Changing a minibinder step by step against a RanBP2-type domain protein

A tryptophan in a cysteine-flanked loop is the most distinctive residue of this site on a RanBP2-type domain-containing protein from Pseudoteredinibacter. The binder is a helical protein of 94 residues. All structures and outcomes here come from computation, and none is measured.

Target sequence: MKLLHTQENTFSLSNIQNLIEAEGISTLIKNQHLGAGSGEMPHFETWPELWVHNDADYPRAKVILDKILEQQSAPAEAWNCGACGEENDASFEICWQCGSDS

Starting binder: SSEIRRLINDMKAALMKGKLEEAVDDFEKLLELVFPDANEKQRRAHRRIVRKQRRKVEKADSIESKYAANNILQRALEMIKKKVKRLEAAAKNN

A model of the two together, with the target as the first chain:
């Protein structure tokens, strides 16, 4: 068993895990409940950890991980509707509260 | 309500498992519950938002595009959670 990756955000780590496992690589997340269940920010030593079960799979898992990390972009910015003031996700092309195009 | 909380948890679980189509379905149901009195303009907006998400999920055939689609849906879930929190706060003050 070999440590592949760690990060604070449990959602992002599980997303990475799912993509690696879809390629037939067996993995495990350690410390998952410390980041997701408590509402506390874990210090660096208790962040969720993604492990590869079979050491022979590590090089292939590392290639996949590096590819995923290369695709990370700056966080998308929420926007406020000019008509009603409601907050909208960056991906919403139209205000979900009032239906205005802003 | 308890049904909104259940669906939030269902969408979270689907995203954690990479079940992106289930997550979009859960988000669509959440929109109906969070905006129970939505008029036709609002419903049209919701259908447009969901259609874009569903198309993104359907076209996600690479590692990169699946990761991007999951992130978009994670943010959509956070928007629901924020909206519910604000609605609950407003109901208490009225």
């Amino acid at each position: 068993m070999k440590l592949l990756h760690t990060q604070e955000n449990t959602f992002s780590l599980s997303n990475i895990q799912n993509l690696i496992e879809a390629e037939g690589i067996s993995t495990l997340i350690k410390n998952q409940h410390l980041g997701a269940g408590s509402g506390e920010m874990p210090h660096f030593e208790t962040w969720p950890e993604l492990w590869v079960h079979n050491d022979a799979d590590y090089p292939r898992a590392k290639v996949i991980l590096d590819k995923i990390l290369e695709q990370q972009s700056a966080p998308a910015e929420a926007w406020n509707c000019g008509a009603c003031g409601e907050e909208n996700d960056a991906s919403f092309e139209i205000c979900w509260q009032c239906g205005s195009d802003s | 309500s308890s049904e909104i909380r259940r669906l939030i948890n269902d969408m979270k679980a689907a995203l954690m498992k990479g079940k992106l189509e289930e997550a979009v379905d859960d988000f669509e149901k959440l929109l109906e519950l969070v905006f129970p009195d939505a008029n036709e303009k609002q419903r049209r907006a919701h259908r447009r938002i969901v259609r874009k998400q569903r198309r993104k999920v359907e076209k996600a055939d690479s590692i990169e595009s699946k990761y991007a689609a999951n992130n978009i849906l994670q943010r959509a879930l956070e928007m629901i959670k924020k909206k519910v929190k604000r609605l609950e706060a407003a109901a208490k003050n009225n």

The binder surrounds that tryptophan, target W96, and neighboring F92, and also meets a helical patch around target F11, N15 and I68. Each step changes the working design, the best binder so far, and is judged against it.

1. Changing R to Q at position 75 and R to Y at position 86 is expected to leave binding about as it is. Both arginines, on binder helix 4, lose salt bridges, to target D89 and E86 respectively, so these charge pairs seem dispensable. The working design stays.

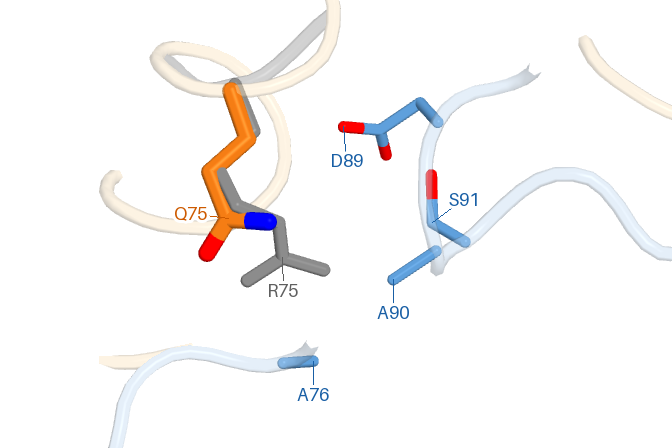
R to Q at position 75 beside target A76, D89, A90 and S91, with the old side chain gray, the new one orange and target residues blue. Each close-up shows one of several predicted models, with close polar atoms joined by dashes; some don't hold up in repeat predictions, and the text doesn't count them.

2. Given I to L at position 49 and A to N at position 68, the model expects improved binding. On helix 3, L49 meets the same target residues as isoleucine: F92, I94 and W96. Position 68 has no stable contact either way. Leucine may fit this hydrophobic cluster better, but the contacts do not explain the gain. Both changes are kept.

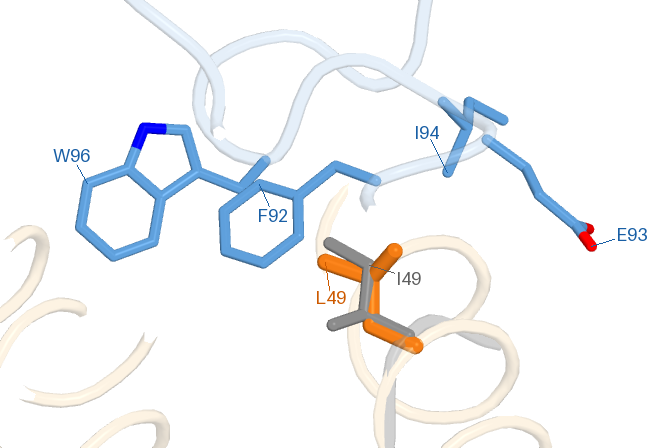
I to L at position 49, with target F92, I94 and W96.

3. Next come M to Q at position 79 and K to Y at position 83. Predicted affinity worsens. Q79 finds backbone hydrogen bonds to target E87 and D89, but puts a polar group against target F92 and W96. Y83 gives up lysine's salt bridge to target E86 and hydrogen bond to Q97. Either could be costly, and neither is kept.

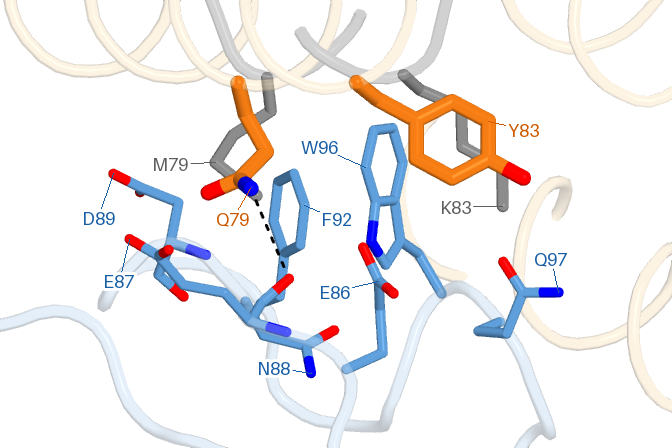
M to Q at position 79 and K to Y at position 83, with target E86, E87, F92 and W96.

4. This step changes F to R at position 27, A to P at 45, Y to E at 67 and N to D at 70. The predicted consequence is greatly weakened binding. No reliable pose emerges, so explanations are tentative. Charges replace rings that lay against target F92 and L19, and proline may disrupt helix 3. The set is discarded.

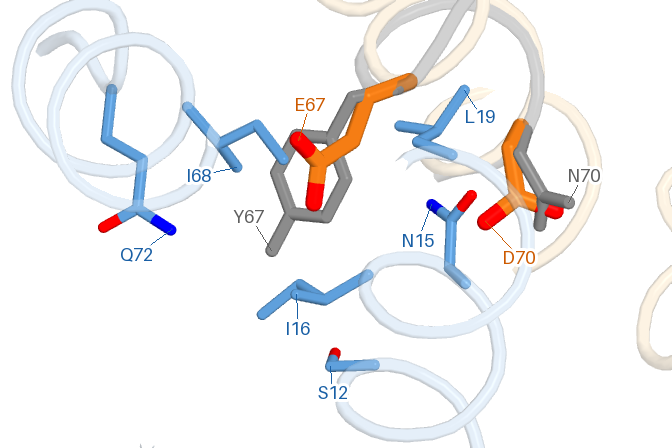
Y to E at position 67 and N to D at position 70, laid onto the earlier design's pose near target N15, L19 and I68.

5. The computed effect of I to V at position 63, E to F at 64, M to L at 79 and K to M at 81 is roughly neutral. V63 and L79 keep their predecessors' partners, as suits hydrophobic replacements. F64 trades target K67 for Q72, and position 81 stays out of contact. Nothing is carried forward.

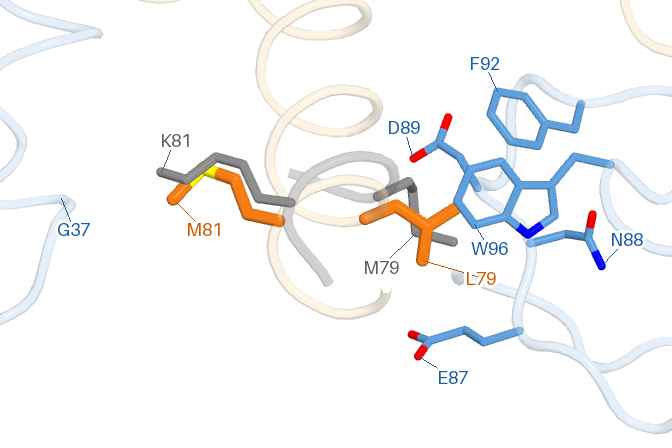
M to L at position 79 and K to M at position 81, with target N88, F92 and W96.

6. Changing N to E at position 71 leaves the binder's predicted hold tighter. The asparagine, on helix 4, only grazes target N15, whereas glutamate hydrogen-bonds to both S12 and N15. Its extra length probably brings hydrogen-bond acceptors within reach of these polar side chains. E71 joins the working design.

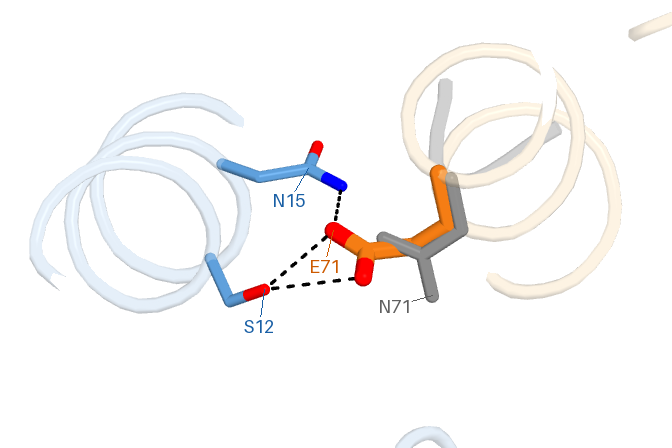
N to E at position 71, with target S12 and N15.

7. Changing A to I at position 76 and K to R at position 82 is expected to leave binding much the same. The larger I76 keeps target F92 and also reaches D89, while R82 preserves the salt bridge to target E87. Added contact brings no clear gain, and the working design stands.

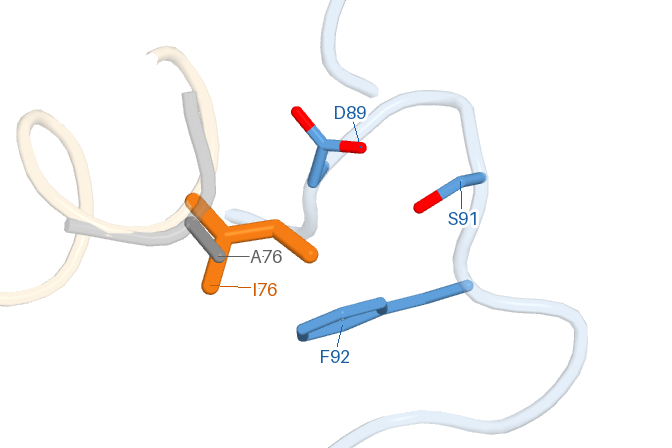
A to I at position 76, with target D89, S91 and F92.

8. Given I to P at position 63, E to P at 64, A to I at 76 and K to R at 82, the model expects improved binding. P63 retains target I64 and I68 but loses L19, while P64 adds target I68. The other two changes were neutral in step 7, which points to the prolines, alone or in combination with them. Their rings may stiffen the start of helix 4, where proline is easily accommodated. All four are kept.

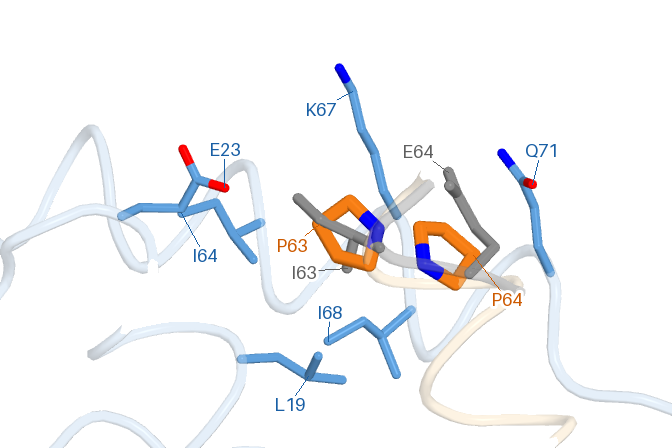
I to P at position 63 and E to P at position 64, with target I64, K67, I68 and Q71.

9. Now come K to N at position 17, L to I at 49, N to Q at 70 and M to L at 79. Predicted affinity worsens sharply. Positions 49, 70 and 79 keep their partners, and position 17 loses only a glancing contact. Elsewhere, binder L15 leaves target F11, and binder Y67 and N68 lose backbone hydrogen bonds. This suggests a subtle shift that cannot be assigned to one change. All are dropped.

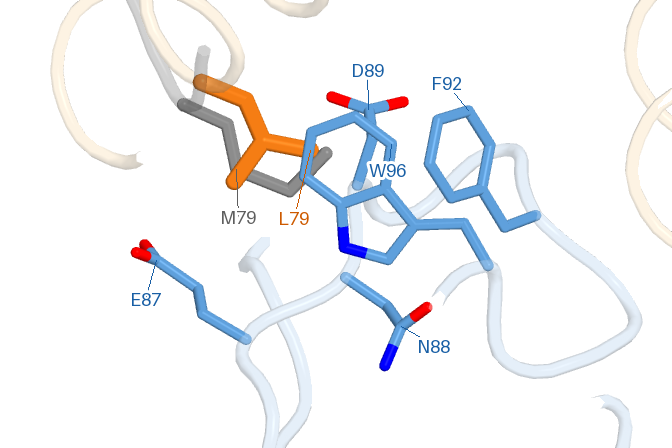
M to L at position 79, with target E87, N88, D89, F92 and W96.

10. The predicted consequence of V to I at position 34 and N to A at position 70 is strengthened binding. Position 34 has no lasting target contact either way, and A70 only brushes target F11 and N15. Binder E71 now rests on F11, while binder K12 leaves it. A smaller residue at 70 may let this patch settle, though the changes are not tested separately. Both are kept.

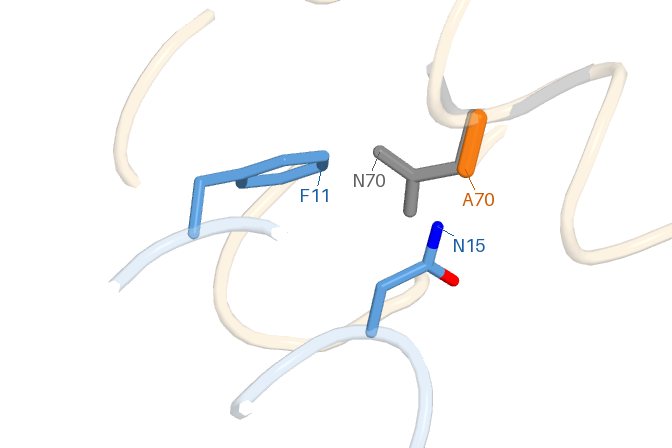
N to A at position 70, with target F11 and N15.

11. The computed effect of F to Y at position 35 and K to Q at position 66 is about neutral. In a binder loop, Y35 keeps a ring against target W96 and Q97 and adds a hydrogen bond to Q97. Q66 still meets target L19. The new bond may merely replace one to water. Neither change is adopted.

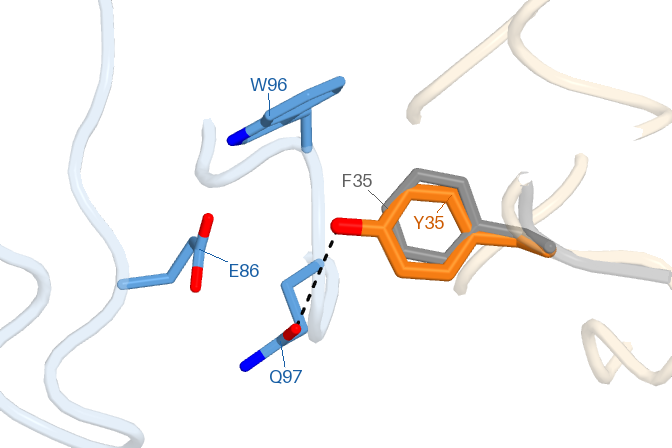
F to Y at position 35, with target W96 and Q97.

12. Changing A to L at position 45 and R to E at position 86 leaves the predicted hold about as it was. L45 contacts target W96 instead of I94. E86 loses salt bridges to target E86 and E87 and brings like charges together, again suggesting that this position matters little. The working design stays.

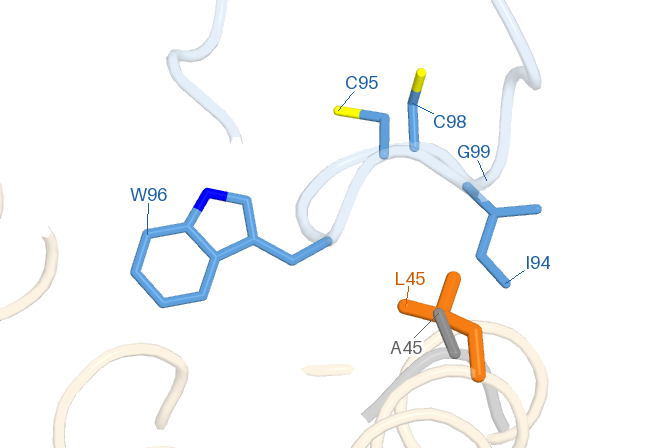
A to L at position 45, with target I94, W96 and G99.

13. Changing M to W at position 16, F to I at 35, P to Y at 64 and I to P at 76 is expected to weaken binding greatly. W16 reaches additional target residues, T10 and Q32, and positions 35 and 76 keep their partners. However, Y64 loses target K67 and I68, and binder P63 loses I64 and I68. Proline in the middle of helix 4 may also distort it. The set is rejected.

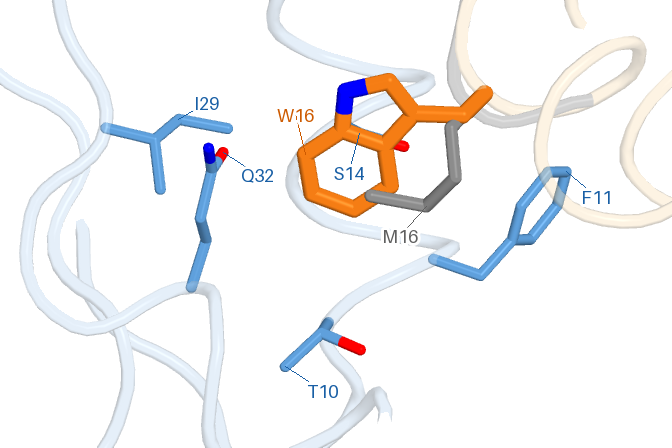
M to W at position 16, with target T10, F11, S14 and Q32.

14. Given A to L at position 45 and Q to L at position 53, the model expects essentially unaltered binding. L45 again switches from target I94 to W96, and L53 forfeits a hydrogen bond to target S91. Helix 3 appears to tolerate both, but neither is kept.

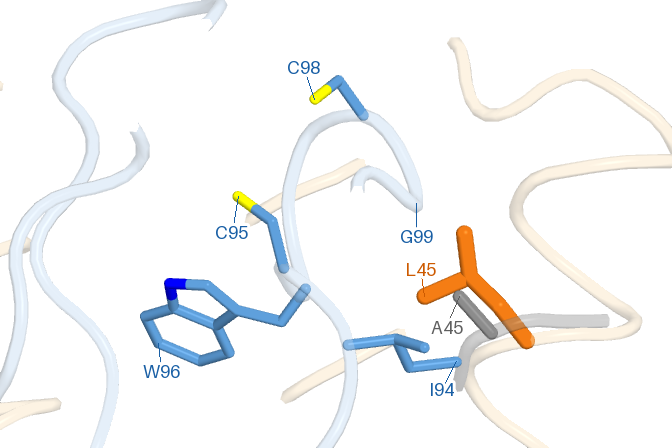
A to L at position 45, with target I94, W96 and C98.

15. Here the change is A to G at position 70. Predicted affinity is roughly maintained. Like alanine, glycine only skims target F11 and N15, so the methyl group apparently contributes little. Alanine stays.

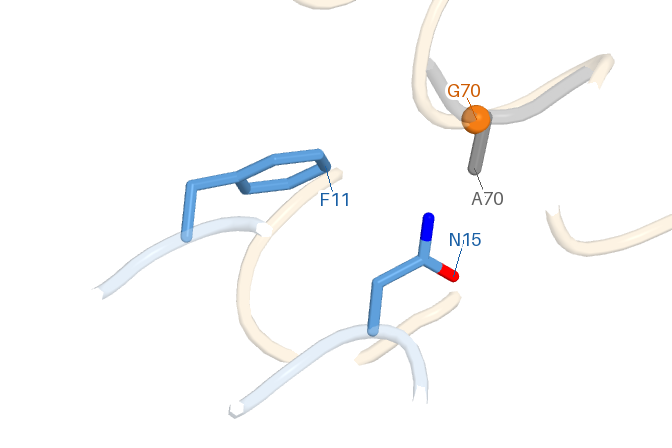
A to G at position 70, with target F11 and N15.

16. The predicted consequence of P to A at position 64 and Y to N at position 67 is weakened binding. A64 retains only target Q71. N67 still meets target L19 and I68, but loses the tyrosine's contact with I16 and hydrogen bonds to N15 and Q72. Binder E71 also loses its bond to N15. The smaller side chains probably underfill this patch, and both are dropped.

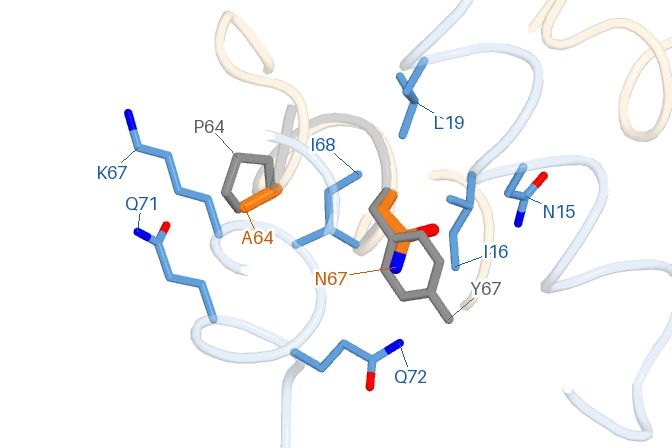
Y to N at position 67 and P to A at position 64, with target N15, L19, I68 and Q72.

17. The computed effect of F to L at position 27, F to M at 35, A to G at 45 and I to T at 72 is a reduction in binding. L27 no longer reaches target F92, M35 loses W96 and G45 loses I94, although T72 gains F92. Thinner cover over the hydrophobic cluster is a plausible cause. None is kept.

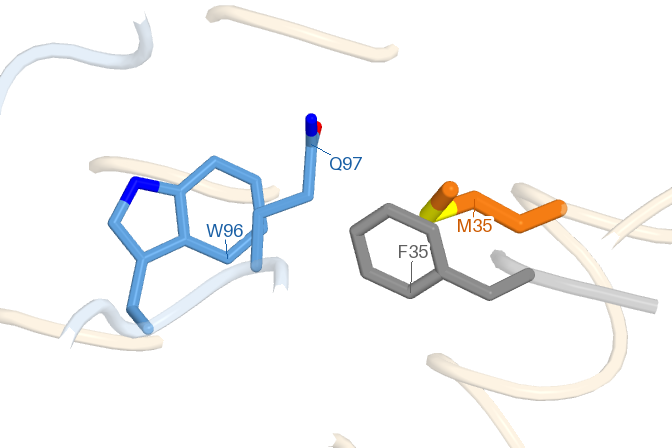
F to M at position 35, with target W96 and Q97.

18. Changing Q to I at position 53 and R to N at position 82 leaves the predicted hold much as it was. A hydrogen bond to target S91 and a salt bridge to E87 disappear, suggesting that neither is essential. The working design is retained.

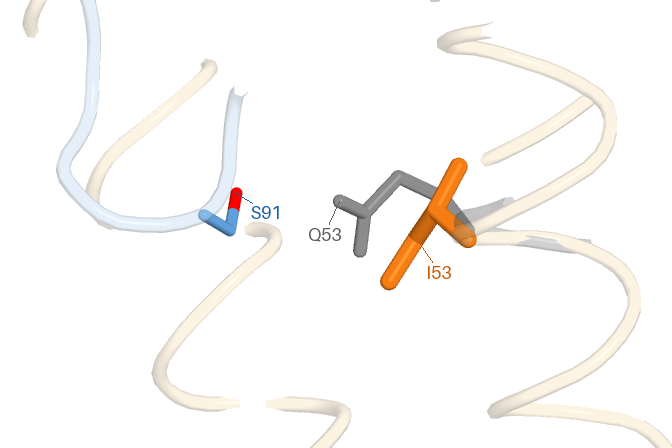
Q to I at position 53, with target S91.

19. Changing N to R at position 68 and R to Y at position 75 is expected to leave binding roughly as it is. R68 loses hydrogen bonds to the backbone of target Q71 and S73, and Y75 loses the salt bridge to D89. As in step 1, that charge pair looks optional. Neither change is kept.

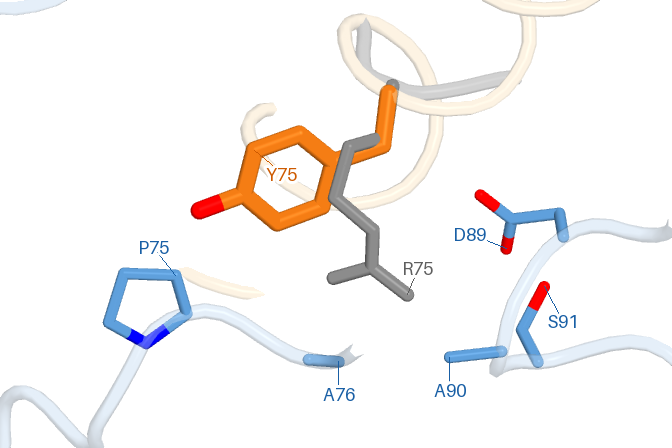
R to Y at position 75, with target P75, A76 and D89.

The best design overall comes from step 10, with a confidently modelled interface and far better predicted binding than the start. It carries I34, L49, P63, P64, N68, A70, E71, I76 and R82.

Final binder: SSEIRRLINDMKAALMKGKLEEAVDDFEKLLELIFPDANEKQRRAHRRLVRKQRRKVEKADSPPSKYNAAEILQRILEMIKRKVKRLEAAAKNN

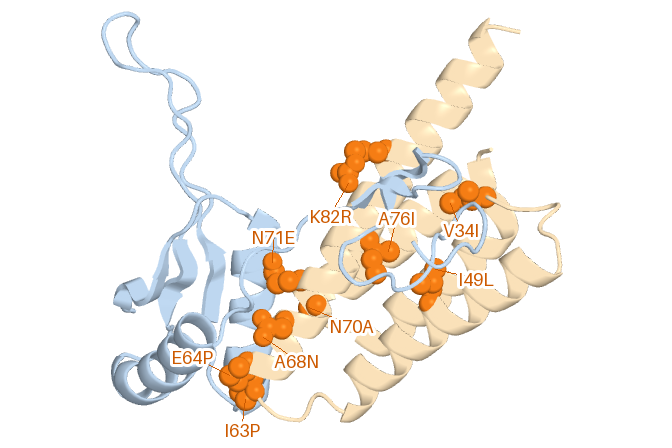
The final complex, with the target pale blue, the binder pale orange and side chains that differ from the start as orange spheres.

The predictions favor hydrophobic cover over target F92, I94 and W96: aromatic rings at binder positions 27 and 35, leucine at 49 and a nonpolar side chain at 79, with K83 alongside. On the helical patch, they favor prolines at 63 and 64 against target I68, a tyrosine at 67 that both packs and hydrogen-bonds, a small residue at 70, and glutamate at 71 reaching target S12 and N15. Only the glutamate's benefit is shown by a single change.

Salt bridges from binder positions 75, 82 and 86 appear negotiable, as does the hydrogen bond from 53. Judging from combined changes, the predictions argue against thinning the cover on the target's aromatic residues or making it polar, shrinking binder Y67, and placing proline in the middle of a helix.